# Side-chain replacements in a minibinder against a Herbaspirillum head-tail joining protein

Target, the head-tail joining protein from Herbaspirillum: MKLAEDLTTFFRDFGENAHWQPSTGGQALDVLVIFDNPDDLVLGDQLLVQNTSTIMYVTGSLPGLAEEEVLTINGVQWRVQQPPKAVEDGKLTVAQIIEA

Starting minibinder: SYEEIQKSYAKAAAAFLTFVLQKMEKEYYKARDSPDYKELKAELKKKYNKILEFYEKIKDYLIGTKELRDLIKNINIVGGLLN

Predicted starting complex, target first:
Amino acid sequence: MKLAEDLTTFFRDFGENAHWQPSTGGQALDVLVIFDNPDDLVLGDQLLVQNTSTIMYVTGSLPGLAEEEVLTINGVQWRVQQPPKAVEDGKLTVAQIIEA
Amino acid sequence: SYEEIQKSYAKAAAAFLTFVLQKMEKEYYKARDSPDYKELKAELKKKYNKILEFYEKIKDYLIGTKELRDLIKNINIVGGLLN
């Protein structure tokens, strides 16, 4: 049993679809990502903490994803805030995103 | 080698499961304030049990590693909330 196949299965079990039309053109991609969208901290009408949303995906499945690219997740557009960062010996990539 | 490759994937899997557990912890506290608390908790419990299945597949590759210790810590945190 290959753990690489299990890792793909994890995204199937826990992931959400991200639709990406690269700004440079070319073919749009639909890839399962783990989407962490935490609540903001608000007191009355004041925003005290604006939490950053994060995606994690298999490295290379969104080739060329970069700062300022726009993804659609659950019908909402999200902009990549910083260059995506590879983790876990380059097997997984993490990107911070904000509602566009 | 084969063993190094499997351990490397096991580490990535552990990091993945830890990330999901941390997300689930946040979802639990959000669910606690919801009128649908019982239903939302039951859904989290189903996901938690699936995480335990994957944990059993990978734990022996990671004995003595930080990745396993971190994963076990988060399993215990979320398990305490759900049980």
């Amino acid at each position: 049993m290959k753990l690489a196949e299990d890792l793909t299965t994890f995204f199937r079990d826990f992931g959400e679809n991200a639709h990406w039309q690269p700004s440079t053109g070319g073919q749009a991609l639909d890839v399962l990502v783990i989407f962490d969208n935490p609540d903001d901290l608000v007191l009355g009408d004041q925003l005290l903490v604006q939490n950053t949303s994060t995606i994690m995906y298999v490295t290379g499945s969104l080739p060329g994803l970069a700062e300022e690219e726009v993804l659609t997740i659950n019908g909402v557009q999200w902009r990549v805030q910083q260059p995506p960062k590879a983790v876990e010996d380059g097997k997984l990539t993490v990107a911070q995103i904000i509602e566009a | 080698s084969y063993e190094e490759i499997q351990k490397s994937y096991a580490k990535a899997a552990a990091a993945f499961l830890t990330f999901v557990l941390q997300k689930m912890e946040k979802e639990y506290y959000k669910a606690r304030d919801s009128p649908d608390y019982k239903e939302l908790k039951a859904e989290l419990k189903k996901k938690y049990n699936k995480i335990l299945e994957f944990y059993e597949k990978i734990k022996d590759y990671l004995i003595g590693t930080k990745e396993l210790r971190d994963l076990i810590k988060n399993i215990n945190i979320v398990g305490g909330l759900l049980n």

All structures and changes in binding described here were computed predictions, not measurements.

## Phenylalanine 16 to alanine

Per the model, replacing phenylalanine 16 with alanine in the binder's first helix probably enhanced recognition of the target. The ring had lain against target Phe10, Phe11, Phe14 and Ile34, whereas alanine reached only Phe10. Further along the helix, however, binder Lys23 gained a salt bridge to target Glu16 and a hydrogen bond to the backbone of target Phe35. The bulky ring may have been holding the helix slightly off the surface. This variant became the parent, the design on which further replacements were made.

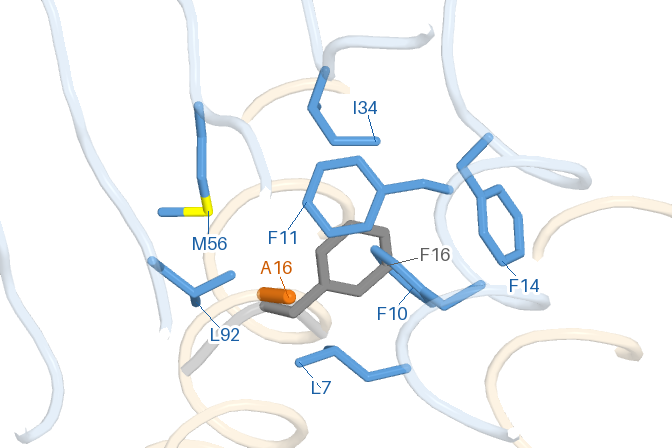
Binder phenylalanine 16 (gray) to alanine (orange), with target residues including Phe10, Phe11, Phe14 and Ile34 in blue. In every panel, a dashed line is a polar contact in that particular model; some don't hold up in repeat predictions, and the text doesn't count them.

## Lysine 50 to leucine

From what the model said, changing lysine 50 to leucine in the binder's second helix likely had no effect on binding. Both side chains rested against target Phe14. Lysine presumably used its hydrocarbon stem for that contact, so a fully nonpolar residue had little to add. The parent kept its lysine.

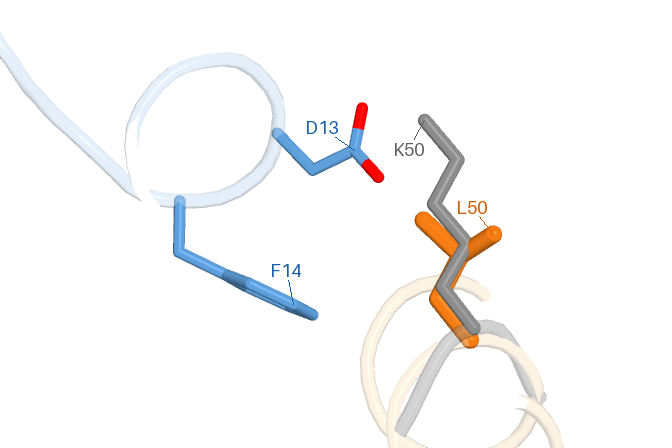
Binder lysine 50 to leucine, with target Asp13 and Phe14.

## Tyrosine 9 to leucine

Tyrosine 9 to leucine, early in the first helix, gave a variant whose predicted binding was probably indistinguishable from the parent's. Leucine met target Leu3, Ala4 and Lys91 just as tyrosine had, suggesting that this patch did not require an aromatic ring. Salt bridges from binder Lys23 to target Glu16 and from binder Lys30 to target Asp39 disappeared without an evident net cost. The replacement was not carried forward.

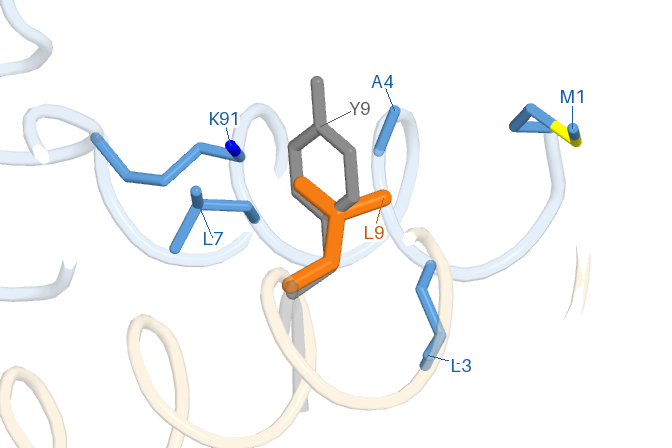
Binder tyrosine 9 to leucine, with target Leu3, Ala4, Leu7 and Lys91.

## Lysine 23 to arginine

According to the model, lysine 23 to arginine in the first helix probably impaired recognition. Arginine preserved the salt bridge to target Glu16, the hydrogen bond to the Phe35 backbone and the contact with Asp36, but no longer nestled against Phe35. Since the charge was unchanged, the broad guanidinium group may simply have fitted less well than the slender lysine, which was retained.

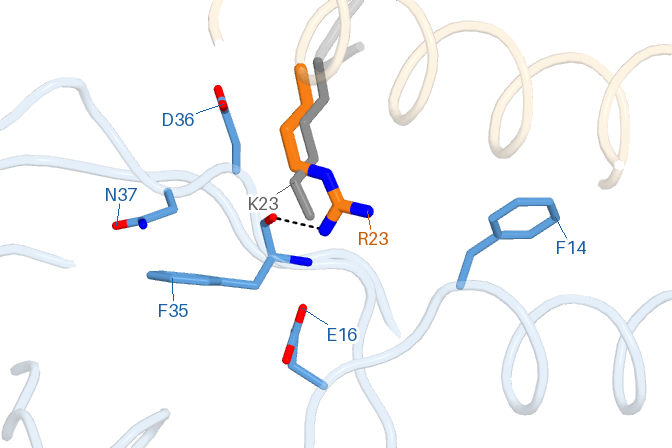
Binder lysine 23 to arginine, with target Glu16, Phe35 and Asp36.

## Alanine 16 to serine

The prediction for alanine 16 to serine was that it likely diminished binding. Serine touched target Phe10 as alanine had, so the contacts alone did not explain the result. A plausible cost was placing a hydroxyl in nonpolar surroundings, where it would give up water without finding a new hydrogen-bond partner. Alanine stayed.

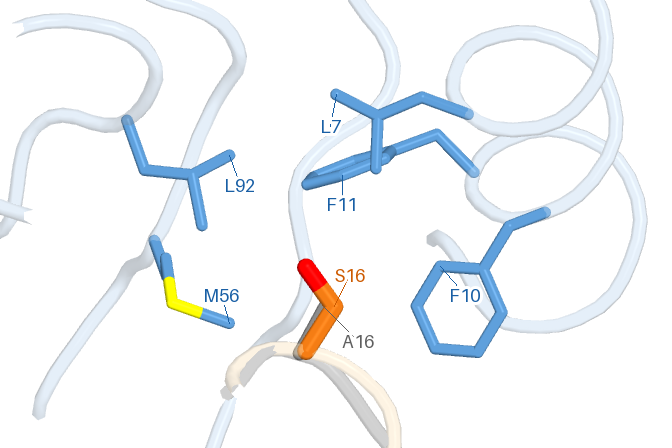
Binder alanine 16 to serine, with target Leu7, Phe10, Phe11, Met56 and Leu92.

## Tyrosine 9 to tryptophan

With tyrosine 9 changed to tryptophan, modelled binding was probably no different from the parent's. The larger ring kept target Ala4 and Lys91 but traded Leu3 for Leu7. Elsewhere, binder Lys50 left target Phe14 and paired with Asp13, while binder Lys30 lost its salt bridge to target Asp39. These exchanges seemed to cancel out, and tyrosine remained in place.

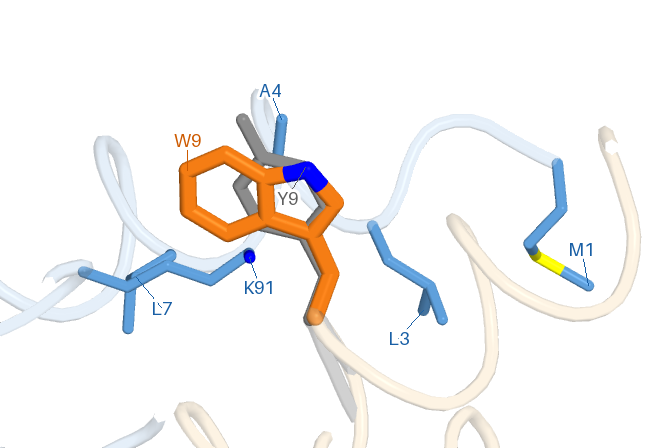
Binder tyrosine 9 to tryptophan, with target Leu3, Ala4, Leu7 and Lys91.

## Serine 8 to tyrosine

Per the model, serine 8 to tyrosine in the first helix probably weakened recognition. Serine had hydrogen-bonded to target Asp89 and Lys91. Tyrosine leaned on both but bonded only to the Asp89 backbone. Although binder Tyr9 picked up a hydrogen bond to target Lys91, binder Lys23 lost its polar links to target Glu16 and Phe35. Extra bulk at one end of the helix may have disturbed its seating further along. The variant was set aside.

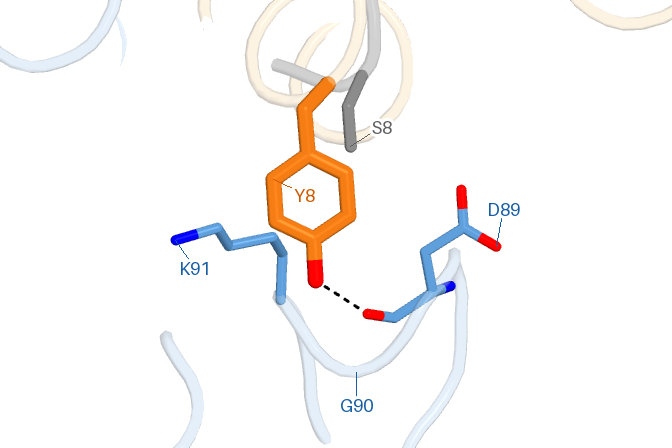
Binder serine 8 to tyrosine, with target Asp89, Gly90 and Lys91.

## Lysine 50 to methionine

The model indicated that lysine 50 to methionine likely left binding unchanged. Methionine maintained the contact with target Phe14 and also brushed Asp13, and binder Gln6 gained a hydrogen bond to the backbone of target Leu3. As with leucine, removing the charge brought no clear benefit, consistent with a tolerant position that any of these aliphatic chains could fill. Lysine was again kept.

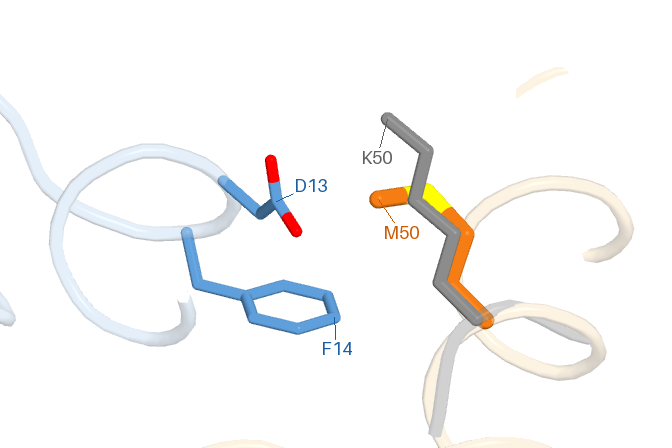
Binder lysine 50 to methionine, with target Asp13 and Phe14.

## Alanine 12 to valine

Alanine 12 to valine, in the first helix, gave a modelled complex that was probably looser than the parent's. Alanine had sat against target Lys91 and Leu92, and valine reached Leu7 and Glu88 as well. Yet binder Ser8 lost its hydrogen bonds to target Asp89 and Lys91, and binder Lys23 lost its bond to the backbone of target Phe35. The branched side chain apparently acted as a wedge, touching more of the target at its neighbours' expense. The parent kept alanine.

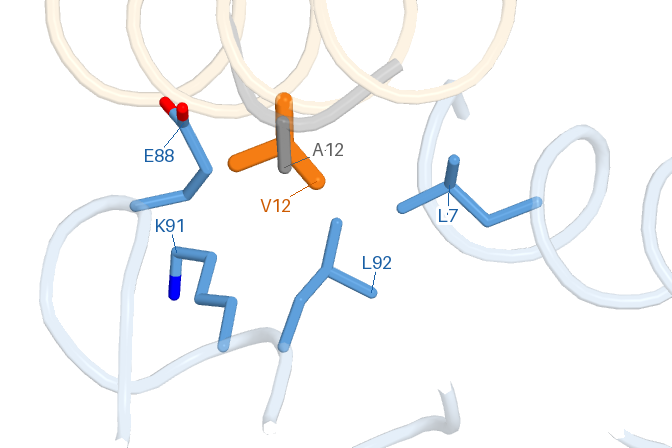
Binder alanine 12 to valine, with target Leu7, Glu88, Lys91 and Leu92.

## Phenylalanine 19 to methionine

In the model, phenylalanine 19 to methionine probably left recognition intact. From the first helix, the ring had covered Ile34, Asp36, Thr54 and Met56 on the target's strands. Methionine retained all but Asp36, which also lost contact with binder Lys23, while binder Gln6 gained a hydrogen bond to the backbone of target Leu3. A flexible nonpolar chain seemed an adequate substitute on this surface, but it was not adopted.

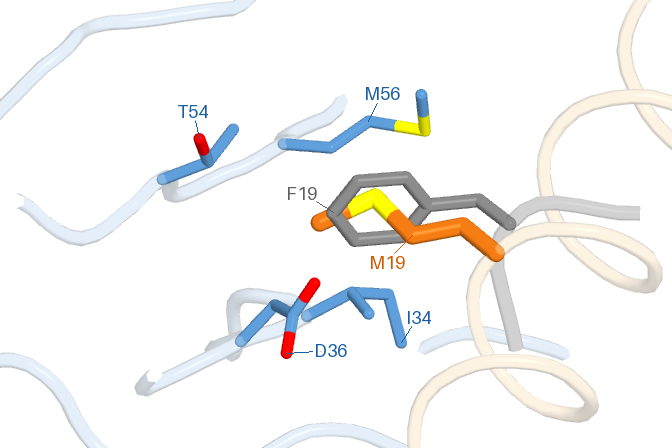
Binder phenylalanine 19 to methionine, with target Ile34, Asp36, Thr54 and Met56.

## Isoleucine 51 to valine

Shortening isoleucine 51 to valine in the second helix likely had no effect on computed binding. Both branched side chains touched target Phe14, and nothing shifted elsewhere, so isoleucine's extra carbon appeared to contribute little. The parent was unchanged.

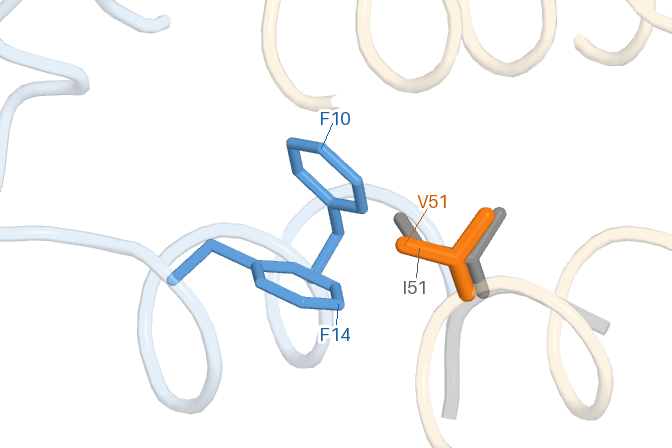
Binder isoleucine 51 to valine, with target Phe10 and Phe14.

## Phenylalanine 54 to threonine

Phenylalanine 54 to threonine, also in the second helix, was flagged by the model as probably looser than the parent. The ring had spanned Thr9, Phe10 and Phe14 on a helical stretch of the target, whereas threonine made no lasting contact. The salt bridge from binder Lys30 to target Asp39 went too. Threonine was presumably too short to cross the gap, and the replacement was dropped.

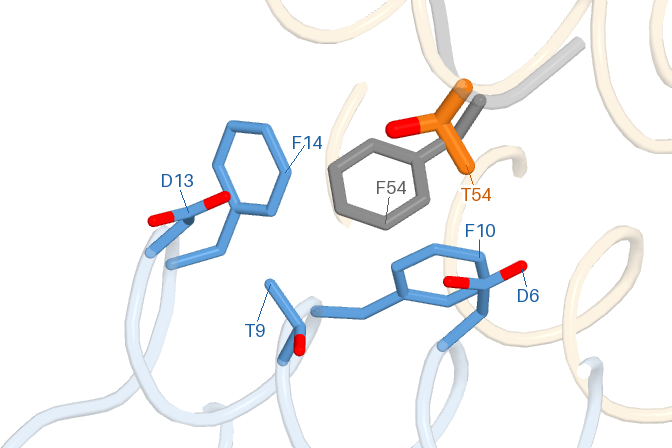
Binder phenylalanine 54 to threonine, with target Thr9, Phe10, Asp13 and Phe14.

## Phenylalanine 54 to tyrosine

Per the model, phenylalanine 54 to tyrosine probably improved recognition. The ring still lay against target Thr9, Phe10 and Phe14, but the residue now also touched Asp13 and formed hydrogen bonds to it and to the backbone of Thr9 and Phe10. The advantage plausibly came from delivering a hydroxyl to the polar rim of a hydrophobic patch without sacrificing the aromatic contact. This variant, carrying Ala16 and Tyr54, became the parent.

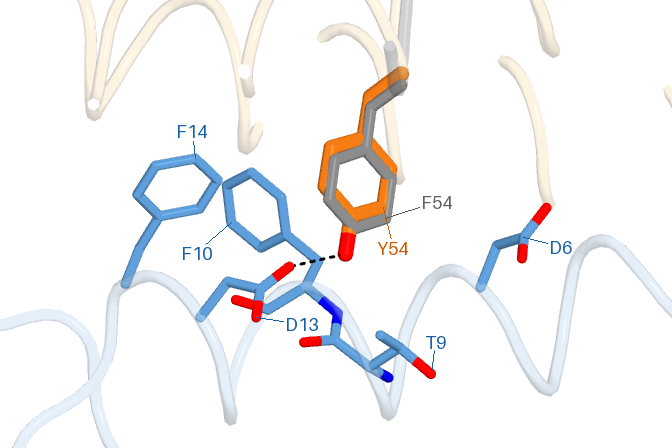
Binder phenylalanine 54 to tyrosine, with target Thr9, Phe10, Asp13 and Phe14.

## Leucine 17 to alanine

From what the model said, leucine 17 to alanine in the first helix likely enhanced binding. Either residue touched only target Phe10, so the contacts offered no explanation. One possibility was that the smaller side chain let that ring settle more comfortably against the binder. Ala17 joined Ala16 and Tyr54 in the parent.

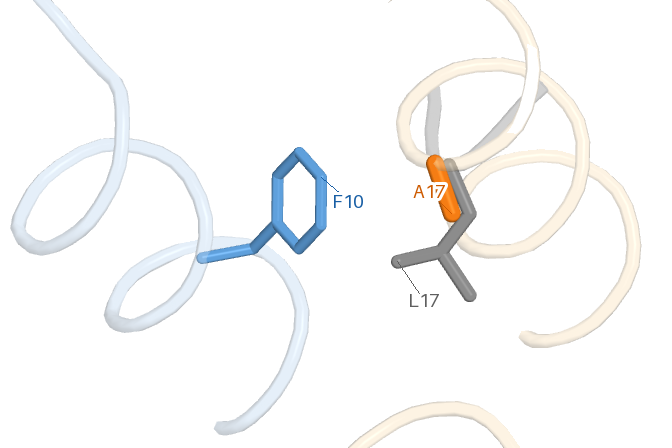
Binder leucine 17 to alanine, with target Phe10.

## Valine 20 to arginine

With valine 20 changed to arginine in the first helix, predicted binding was probably looser than the parent's. Arginine met the same target residues, Phe10, Phe14 and Ile34, but brought a charge into a nonpolar cluster, which may have been the main penalty. Binder Ala16 gained contact with target Phe11 and binder Lys50 paired with target Asp13. Against that, binder Gln6 lost its hydrogen bond to the backbone of target Leu3, and binder Tyr54 parted from target Asp6. Valine was retained.

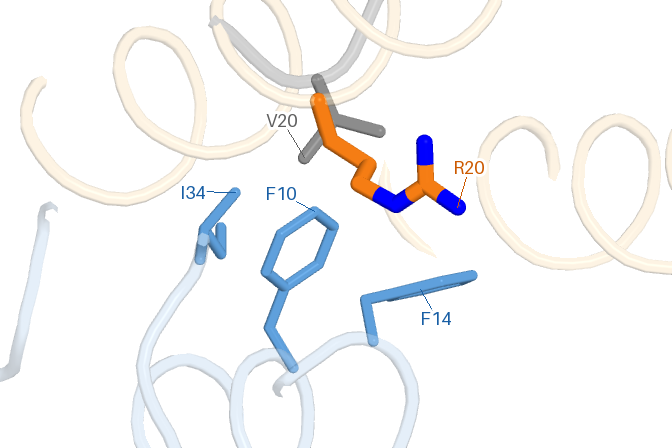
Binder valine 20 to arginine, with target Phe10, Phe14 and Ile34.

## Alanine 13 to leucine

According to the model, alanine 13 to leucine in the first helix probably enhanced recognition. Alanine had only grazed target Leu7, whereas leucine fitted against Leu3, Asp6, Leu7 and Phe10. It appeared to fill a vacant, largely hydrophobic space, outweighing the loss of the hydrogen bond from binder Tyr54 to the backbone of target Thr9. The replacement was kept.

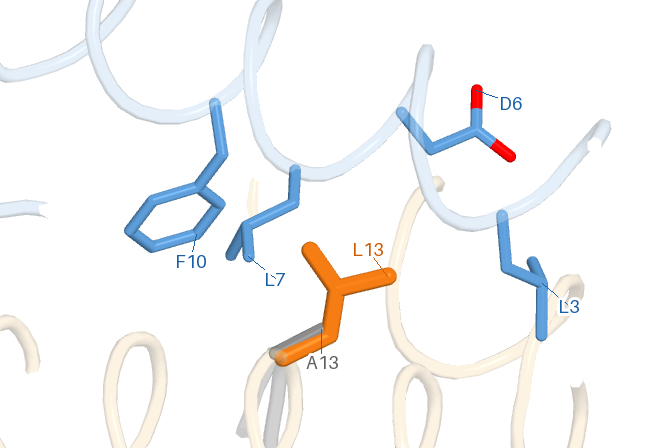
Binder alanine 13 to leucine, with target Leu3, Asp6, Leu7 and Phe10.

## Leu13, Ala16, Ala17 and Tyr54 together

The best design of the series combined alanine 13 to leucine, phenylalanine 16 to alanine, leucine 17 to alanine and phenylalanine 54 to tyrosine. Its predicted binding ranked far above that of the starting design, and its interface was modelled with confidence.

Final sequence: SYEEIQKSYAKALAAAATFVLQKMEKEYYKARDSPDYKELKAELKKKYNKILEYYEKIKDYLIGTKELRDLIKNINIVGGLLN

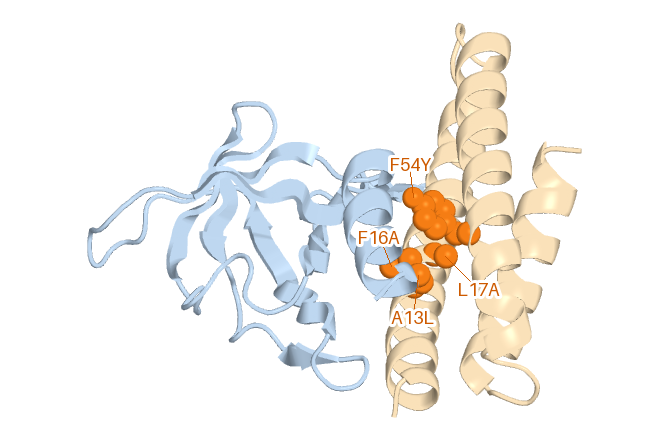
The whole final complex, with the target in pale blue, the binder in pale orange and the side chains that differ from the start as orange spheres.

The predictions favored a binder that covered the target's hydrophobic surface around Leu7, Phe10, Phe14 and Ile34 with side chains sized to the available room. On the binder's first helix, that meant leucine at 13, alanine at 12, 16 and 17, nonpolar valine at 20, and phenylalanine or methionine at 19. On the second helix, position 54 did best with tyrosine, whose ring reached the target's phenylalanines and whose hydroxyl could bond to Asp13. Around this core, the predictions preferred a small polar serine at binder position 8, facing target Lys91, and lysine at 23, facing target Glu16 and Phe35. Binder positions 9, 50 and 51 tolerated the nonpolar replacements tried without benefiting from them.

The predictions argued against bulk at binder positions 8, 12, 16 and 17, a hydroxyl at 16, arginine at 20 or 23, and a short side chain at 54. Larger residues were favored where they appeared to fill a gap or reach a polar partner, and disfavored where their extra contacts came at the cost of the polar bonds made by binder Ser8 or Lys23.